How does a small antibody domain grip a helical surface crowded with charge? The site here mixes arginines, a lysine and acidic residues with a few less polar side chains, and a binder must cover it without stranding charges away from water. The target is long-chain-alcohol dehydrogenase 2 from a Marinilabiliales bacterium, possibly a single domain of it, and the binder is a nanobody. Every structure and outcome below is computed, not measured.

Target sequence: MRARIMYAATCALNELTMFGRKGGDWGVHGLGHVFSFLYGIPHGATLSAIYPAWMRHIATRDEARITEFGKAVFGVAGVDKTIEQTMKMFSSFLSPVSLSDLKIGNFDEEKVIEAMVKSGATGYHYGLNEEDFRAILGYMKV

Starting nanobody: EVQLVESGGGLVQAGGSLRLSCVASGIISSLNDMAWYRQPPGNERDWVATIVADGIGYADSVKGRFTVSRDNAKNTLYLQMNSLEPEDTATYYCWDLLRGIWGQGTLVTVSS

Modelled complex:
Amino acid sequence: MRARIMYAATCALNELTMFGRKGGDWGVHGLGHVFSFLYGIPHGATLSAIYPAWMRHIATRDEARITEFGKAVFGVAGVDKTIEQTMKMFSSFLSPVSLSDLKIGNFDEEKVIEAMVKSGATGYHYGLNEEDFRAILGYMKV
Amino acid sequence: EVQLVESGGGLVQAGGSLRLSCVASGIISSLNDMAWYRQPPGNERDWVATIVADGIGYADSVKGRFTVSRDNAKNTLYLQMNSLEPEDTATYYCWDLLRGIWGQGTLVTVSS
Repeated sequence: MRARIMYAATCALNELTMFGRKGGDWGVHGLGHVFSFLYGIPHGATLSAIYPAWMRHIATRDEARITEFGKAVFGVAGVDKTIEQTMKMFSSFLSPVSLSDLKIGNFDEEKVIEAMVKSGATGYHYGLNEEDFRAILGYMKV
Repeated sequence: EVQLVESGGGLVQAGGSLRLSCVASGIISSLNDMAWYRQPPGNERDWVATIVADGIGYADSVKGRFTVSRDNAKNTLYLQMNSLEPEDTATYYCWDLLRGIWGQGTLVTVSS
């Protein structure tokens, strides 16, 4: 049951990142792979911990995409409520929503950023650069 | 164009306290999502603390000793540093998560 719900939630969020724009934005999946590679965390758990932070960061560039997702999926208005509902959904499935939930403790931020850039998660290709990754990681730390 | 300017650095003895300020200039509506980093001499930049709308995170090395806060009416971010140790010696930078901009830094030297 939890695995099915988590899969469905991941598919909905993938459509936000992969099918809602021409060519998609692979940034969250790339970040997830870096965390899986460096810390051995299951990919689904990495995604649930990254998506709220990614949404908060992407809202600075494309508020409408985040708010349209929140309205369509949760029936709420605004970025903050959309992120809150996303986190509540993941928490209801007992999925991690932060770095604290992943229990990796301190991590080498510069090493993670370097790996994200080198993996090319193709993220830099879609405008995500080193400063973007640092911002997303910043949101994950709180 | 927005600029971040840190101040309040200086020489302080171990066990002492210091309060850093980061003031934003230019057209800016708030300092909601901000961070402090530090760069010890000859070393890489280390994360110190992050403050966002709903939360604050601290590096383990500073928890309980440092406190981040902000005053959006003054466009100012603060870092209160207590119980300073020689290992806290570094150039301290503020960073705006939303805009991706760094301040120029303020040097803190903690002497034993």

Numbering runs sequentially along each chain, with no antibody scheme. Each round mutates the reference, the best design so far, and is compared with it.

## Round 1: Positions 98 and 100

What do Leu98Thr and Gly100Phe do in the binder's CDR3? The pair is predicted to diminish binding sharply. Leu98 only grazes the target's Thr60 and Tyr139, and Gly100 grazes its Glu131. The mutant cannot be placed reliably on the target, and such light contacts do not explain why. The starting design remains the reference.

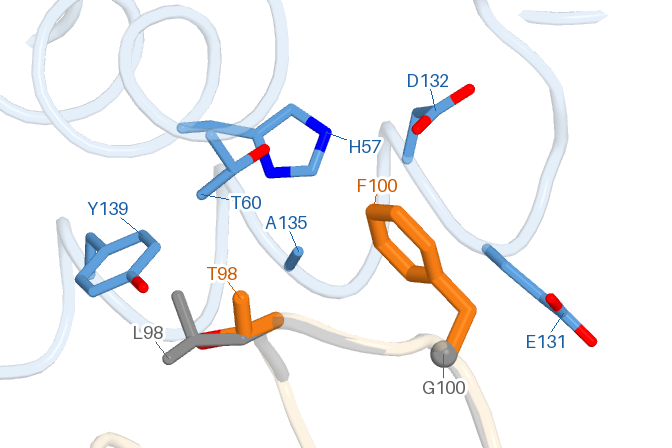
Leu98Thr and Gly100Phe are overlaid on the reference pose near Thr60, Glu131 and Tyr139, with old side chains gray, new ones orange and target residues blue. Each close-up shows one of several predicted models, with close polar atoms joined by dashes; only those that persist from model to model count as bonds in the text.

## Round 2: Positions 95 and 100

How does CDR3 take Trp95Lys with Gly100Gln? They are predicted to be very harmful and are dropped. The binder's Trp95 lies against the target's Glu131, Arg134 and Ala135, while the mutant has no dependable pose. Lysine lacks the broad ring and could bring positive charge near Arg134, a plausible cause, though Gln100 may contribute.

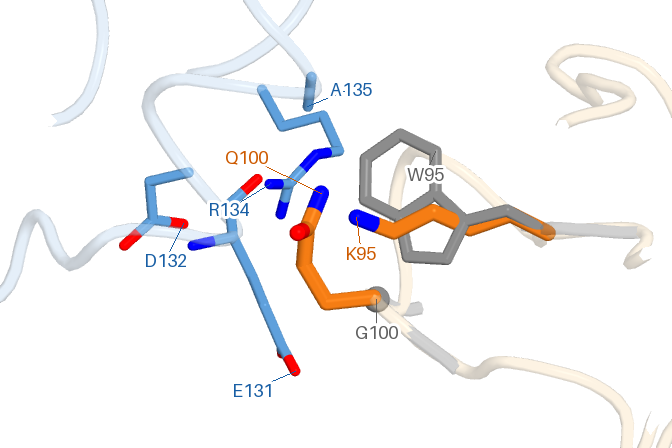
Trp95Lys and Gly100Gln are overlaid on the reference pose beside target Glu131, Arg134 and Ala135.

## Round 3: Positions 33 and 97

What follows from Asp33Leu in CDR1 and Leu97Gly in CDR3? Predicted binding falls steeply, so the reference stands. The binder's Asp33 hydrogen-bonds to the target's Tyr139, and Leu97 covers Ala135, Gly138 and Tyr139. Leucine's side chain cannot make that bond and glycine offers no cover, so either loss might explain why no convincing complex emerges.

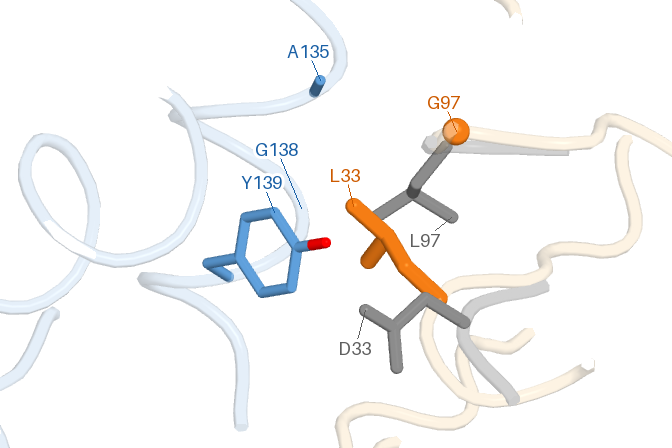
Asp33Leu and Leu97Gly are overlaid on the reference pose near target Ala135, Gly138 and Tyr139.

## Round 4: Positions 33 and 57

And Asp33Glu with Gly57Leu in CDR2? This combination is predicted to be strongly harmful and is set aside, its pose uncertain. Glutamate keeps the charge but adds a carbon, which may misplace the group that bonds to the target's Tyr139. The binder's Gly57 skims the target's Lys141 and Val142, where leucine might not fit.

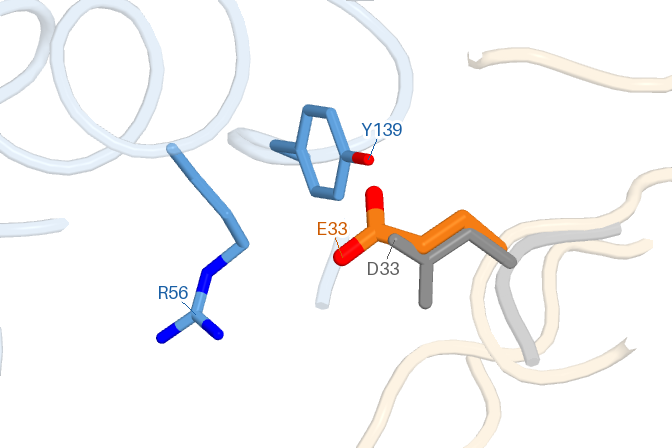
Asp33Glu is overlaid on the reference pose with target Arg56 and Tyr139.

## Round 5: Positions 33 and 55

What about Asp33Asn with Gly55Val in CDR2? They are predicted to diminish binding greatly and are not kept. No trustworthy pose remains. Asparagine matches aspartate's size but is neutral, usually a weaker acceptor for a hydroxyl like that of the target's Tyr139. The binder's Gly55 only brushes target Val142, but valine could strain its loop.

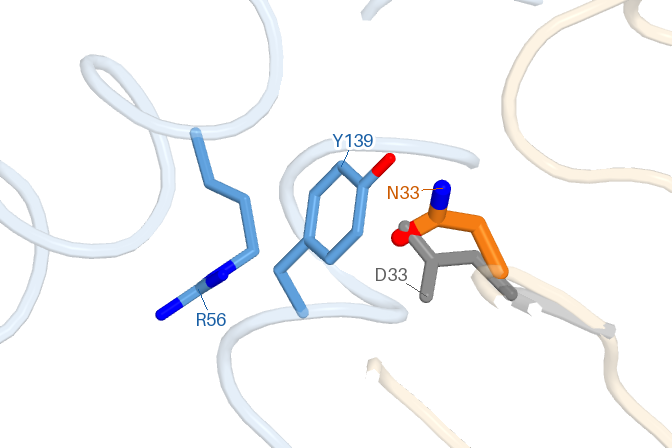
Asp33Asn is shown with target Arg56 and Tyr139.

## Round 6: Positions 52, 56 and 98

How do Val52Ile and Ile56Thr in CDR2 combine with Leu98Arg in CDR3? They are predicted to boost binding greatly, and all three enter the reference. The binder's Ile52 keeps valine's contacts with the target's Tyr139 and Val142 and also reaches Arg56. Thr56, like the isoleucine before it, just skims Val142. Arg98 rests against target Thr60, which leucine only grazed. Slightly longer side chains may fill out the interface, but no single mutation can be credited.

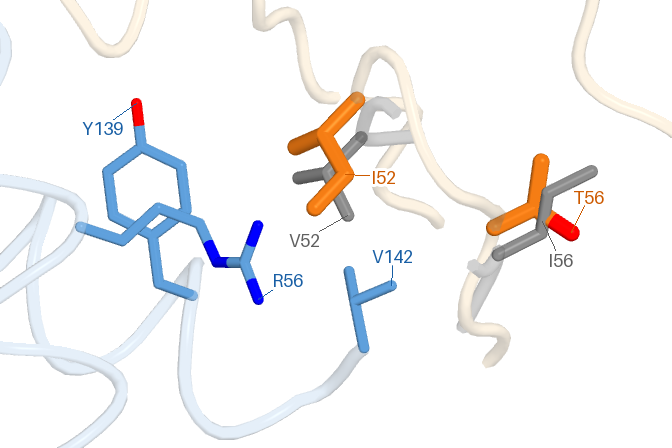
Val52Ile and Ile56Thr are shown near target Arg56, Tyr139 and Val142.

## Round 7: Positions 55 and 95

What comes of Gly55Asp in CDR2 and Trp95Gly in CDR3? A large loss of binding is predicted, and neither is retained. Glycine removes the binder's ring from the target's Arg134 and Ala135, while aspartate puts a charge where Gly55 skirted Val142. Either could account for the lack of a settled pose.

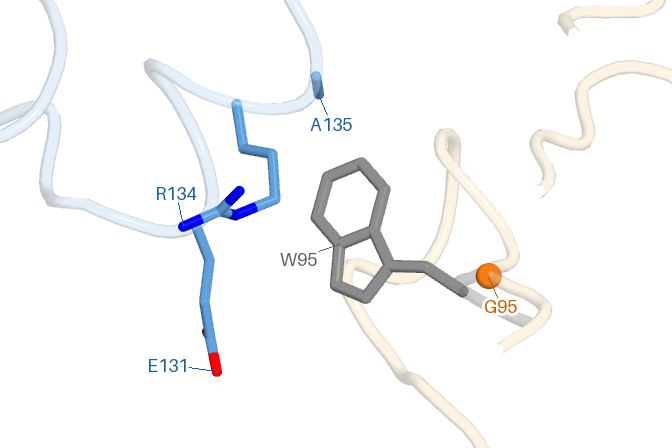
Trp95Gly is shown beside target Glu131, Arg134 and Ala135.

## Round 8: Positions 33, 56 and 100

How do Asp33Phe, Thr56Phe and Gly100Arg, one in each CDR, fare? The set is predicted to be very harmful, leaving the reference unchanged. Phenylalanine cannot supply the binder's hydrogen bond to the target's Tyr139. The other mutations add bulk at light contacts with target Val142 and Glu131. Arginine could in principle pair with Glu131, but the pose is too uncertain to tell.

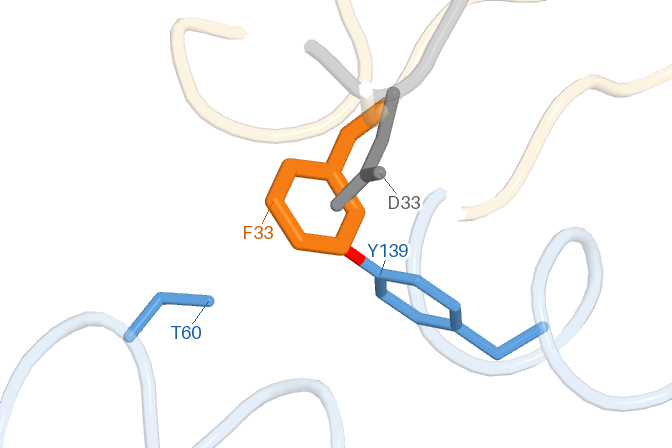
Asp33Phe is overlaid on the reference pose near target Thr60 and Tyr139.

## Round 9: Positions 52, 95 and 100

What happens with Ile52Tyr in CDR2, plus Trp95Ala and Gly100Asn in CDR3? They are predicted to diminish binding severely and are discarded. The binder no longer finds a clear position. Tyrosine may crowd the space Ile52 occupies among the target's Arg56, Tyr139 and Val142, and alanine gives up most of the surface Trp95 offers to Arg134 and Ala135.

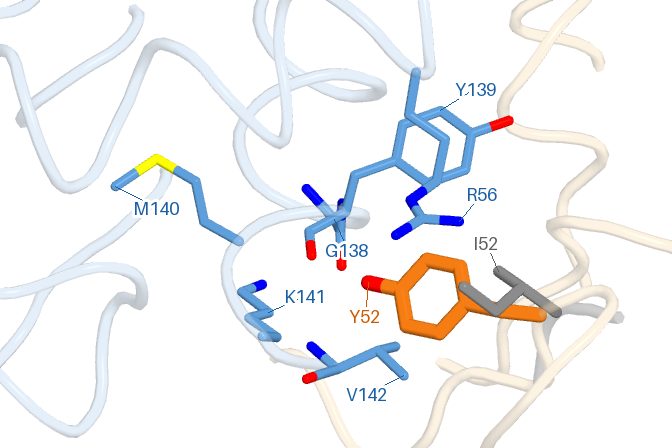
Ile52Tyr is overlaid on the reference pose near target Arg56, Tyr139 and Val142.

## Round 10: Positions 54 and 100

What is the effect of Asp54Ser in CDR2 with Gly100His in CDR3? The pair is predicted to be helpful, and both join the reference. The binder's Asp54 forms a salt bridge with the target's Arg56 but also sits near the like-charged Asp80. Serine gives up both interactions and lightly touches Arg56 and Val142. His100 lies against the target's Glu131 and Asp132, where glycine only grazed Glu131. A polar ring on this acidic patch, relief of repulsion, or both may outweigh the lost salt bridge.

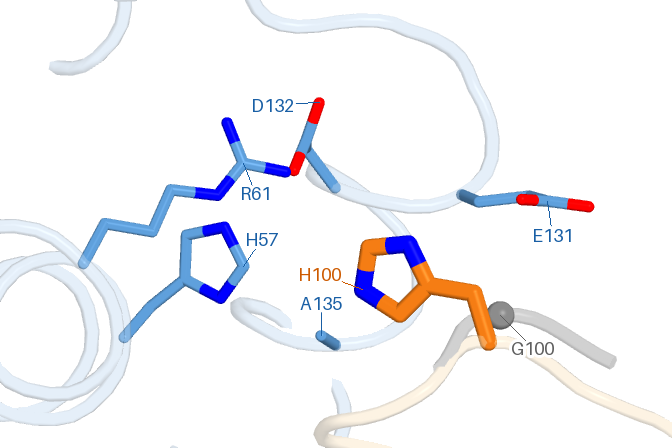
Gly100His is shown with target residues including Glu131 and Asp132.

## Round 11: Positions 54 and 97

Where do Ser54Arg in CDR2 and Leu97Ile in CDR3 lead? They are predicted to be harmful, so the reference holds. The binder's Arg54 gains contact with the target's Met87 and Val142 but comes close to Arg56, a like charge. Ile97 keeps Ala135 and Tyr139 yet loses Gly138, and His100 loses target Asp132. Repulsion and a poorer fit from isoleucine's earlier branch are both reasonable explanations.

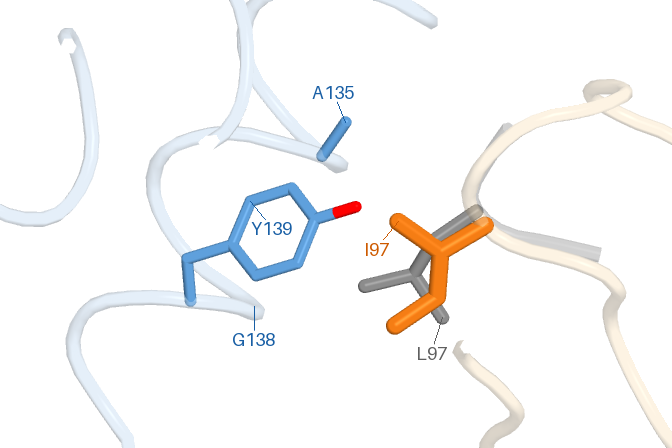
Leu97Ile is shown against target Ala135, Gly138 and Tyr139.

## Round 12: Positions 29, 31 and 100

How do Ser29Ala and Leu31Val in CDR1 go with His100Asn in CDR3? They are predicted to diminish binding and are not carried forward. Neither CDR1 position has a steady target contact before or after. The binder's Asn100 hydrogen-bonds to the target's Glu131 but misses Asp132, and framework Tyr37 gains a hydrogen bond to target Lys141. Meanwhile Leu97 loses target Ala135, and framework Trp102 loses Arg134. The new bonds apparently do not repay the lost packing, though the CDR1 changes could act indirectly.

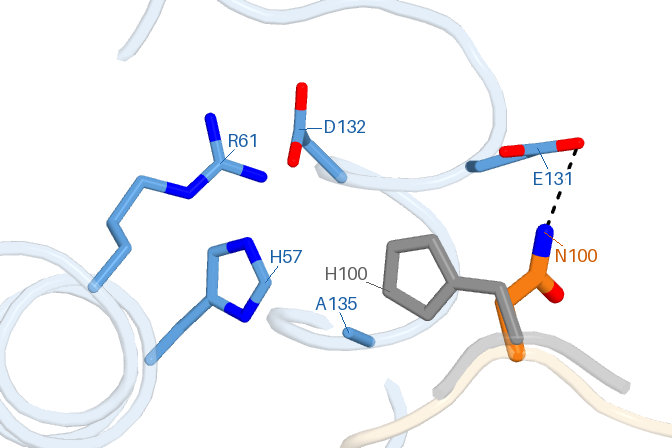
His100Asn is shown with target residues including Glu131 and Asp132.

## Round 13: Positions 55, 95 and 100

What of Gly55Phe in CDR2, with Trp95Asn and His100Tyr in CDR3? These are predicted to be highly harmful and are dropped. Asparagine is too small to replace the binder's tryptophan over the target's Arg134 and Ala135. Larger rings also arrive at positions facing target Val142 and the Glu131 and Asp132 pair. Without a credible pose, their effects cannot be separated.

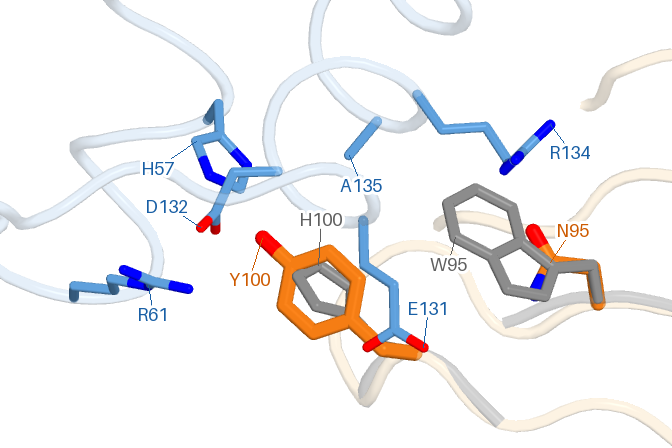
Trp95Asn and His100Tyr are overlaid on the reference pose near target Glu131, Asp132, Arg134 and Ala135.

## Round 14: Positions 33, 97 and 98

How does the binder respond to Asp33Glu in CDR1 with Leu97Tyr and Arg98Phe in CDR3? Predicted binding drops sharply, the placement becomes unreliable, and the reference stays. Two residues that contact the target's Tyr139 grow larger at once, and Arg98's flexible chain against target Thr60 gives way to a rigid ring. Crowding is a possible cause.

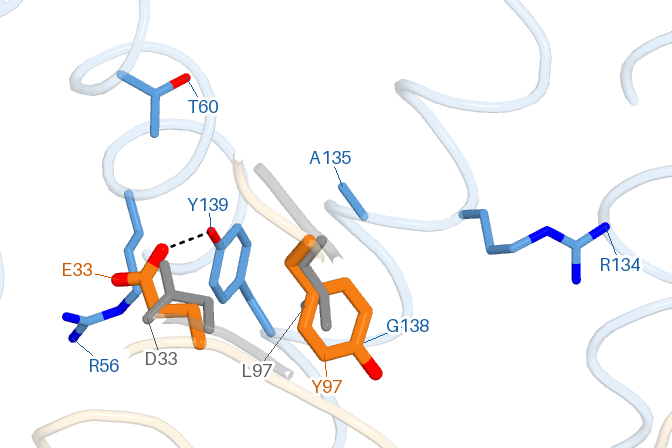
Asp33Glu and Leu97Tyr are shown near target Ala135, Gly138 and Tyr139.

## Round 15: Positions 50 and 56

What do Thr50Tyr and Thr56Ile do in CDR2? They are predicted to be very harmful and are not adopted, with no well-defined complex. The binder's Thr50 sits against the target's Val142, and Thr56 grazes it. Since isoleucine at 56 is compatible with the starting pose, the bulky Tyr50 is the likelier cause, though it is not tested alone.

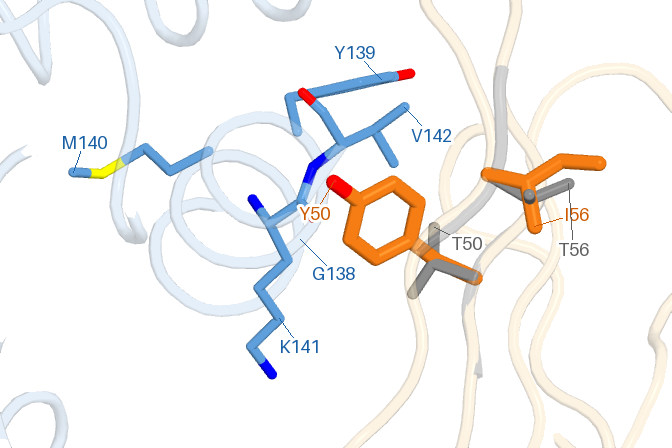
Thr50Tyr and Thr56Ile are overlaid on the reference pose near target Tyr139, Lys141 and Val142.

## What this target wants

The best design is the reference from round 10, carrying Val52Ile, Asp54Ser, Ile56Thr, Leu98Arg and Gly100His. It is predicted to bind much better than the start, with moderate confidence in its interface.

Final nanobody: EVQLVESGGGLVQAGGSLRLSCVASGIISSLNDMAWYRQPPGNERDWVATIIASGTGYADSVKGRFTVSRDNAKNTLYLQMNSLEPEDTATYYCWDLRRHIWGQGTLVTVSS

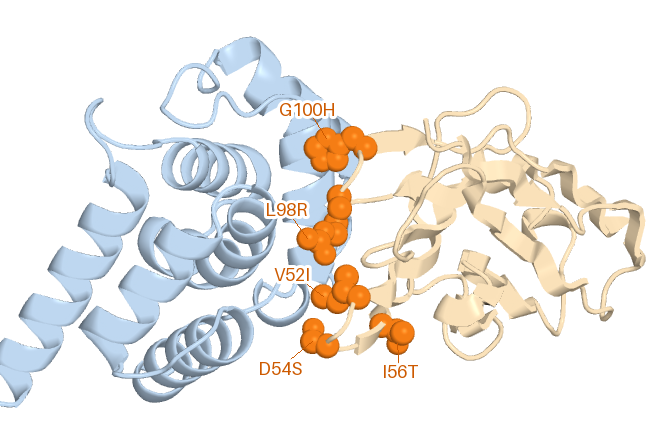
The final complex is shown with the target pale blue, the binder pale orange and the mutated side chains as orange spheres.

The predictions favor a binder that covers the target's last helix and tail. Binder Asp33 supplies a short acidic partner for target Tyr139, Leu97 gives aliphatic cover to Ala135, Gly138 and Tyr139, and Trp95 lays a broad ring over Arg134 and Ala135. Compact Thr50 and Ile52 meet target Val142. In the framework, Tyr37 hydrogen-bonds to target Glu109, while Trp47 and Trp102 rest on Lys141 and Arg134.

Around this core, the predictions favor long Arg98 against target Thr60, histidine at 100 against Glu131 and Asp132, and small neutral residues at 54 and 56. They disfavor designs that replace Asp33, Trp95, Leu97 or the CDR2 glycines, put aromatic bulk at 50 or 52, or bring positive charge near target Arg56. Because every round changes several residues, these preferences are inferred from combinations.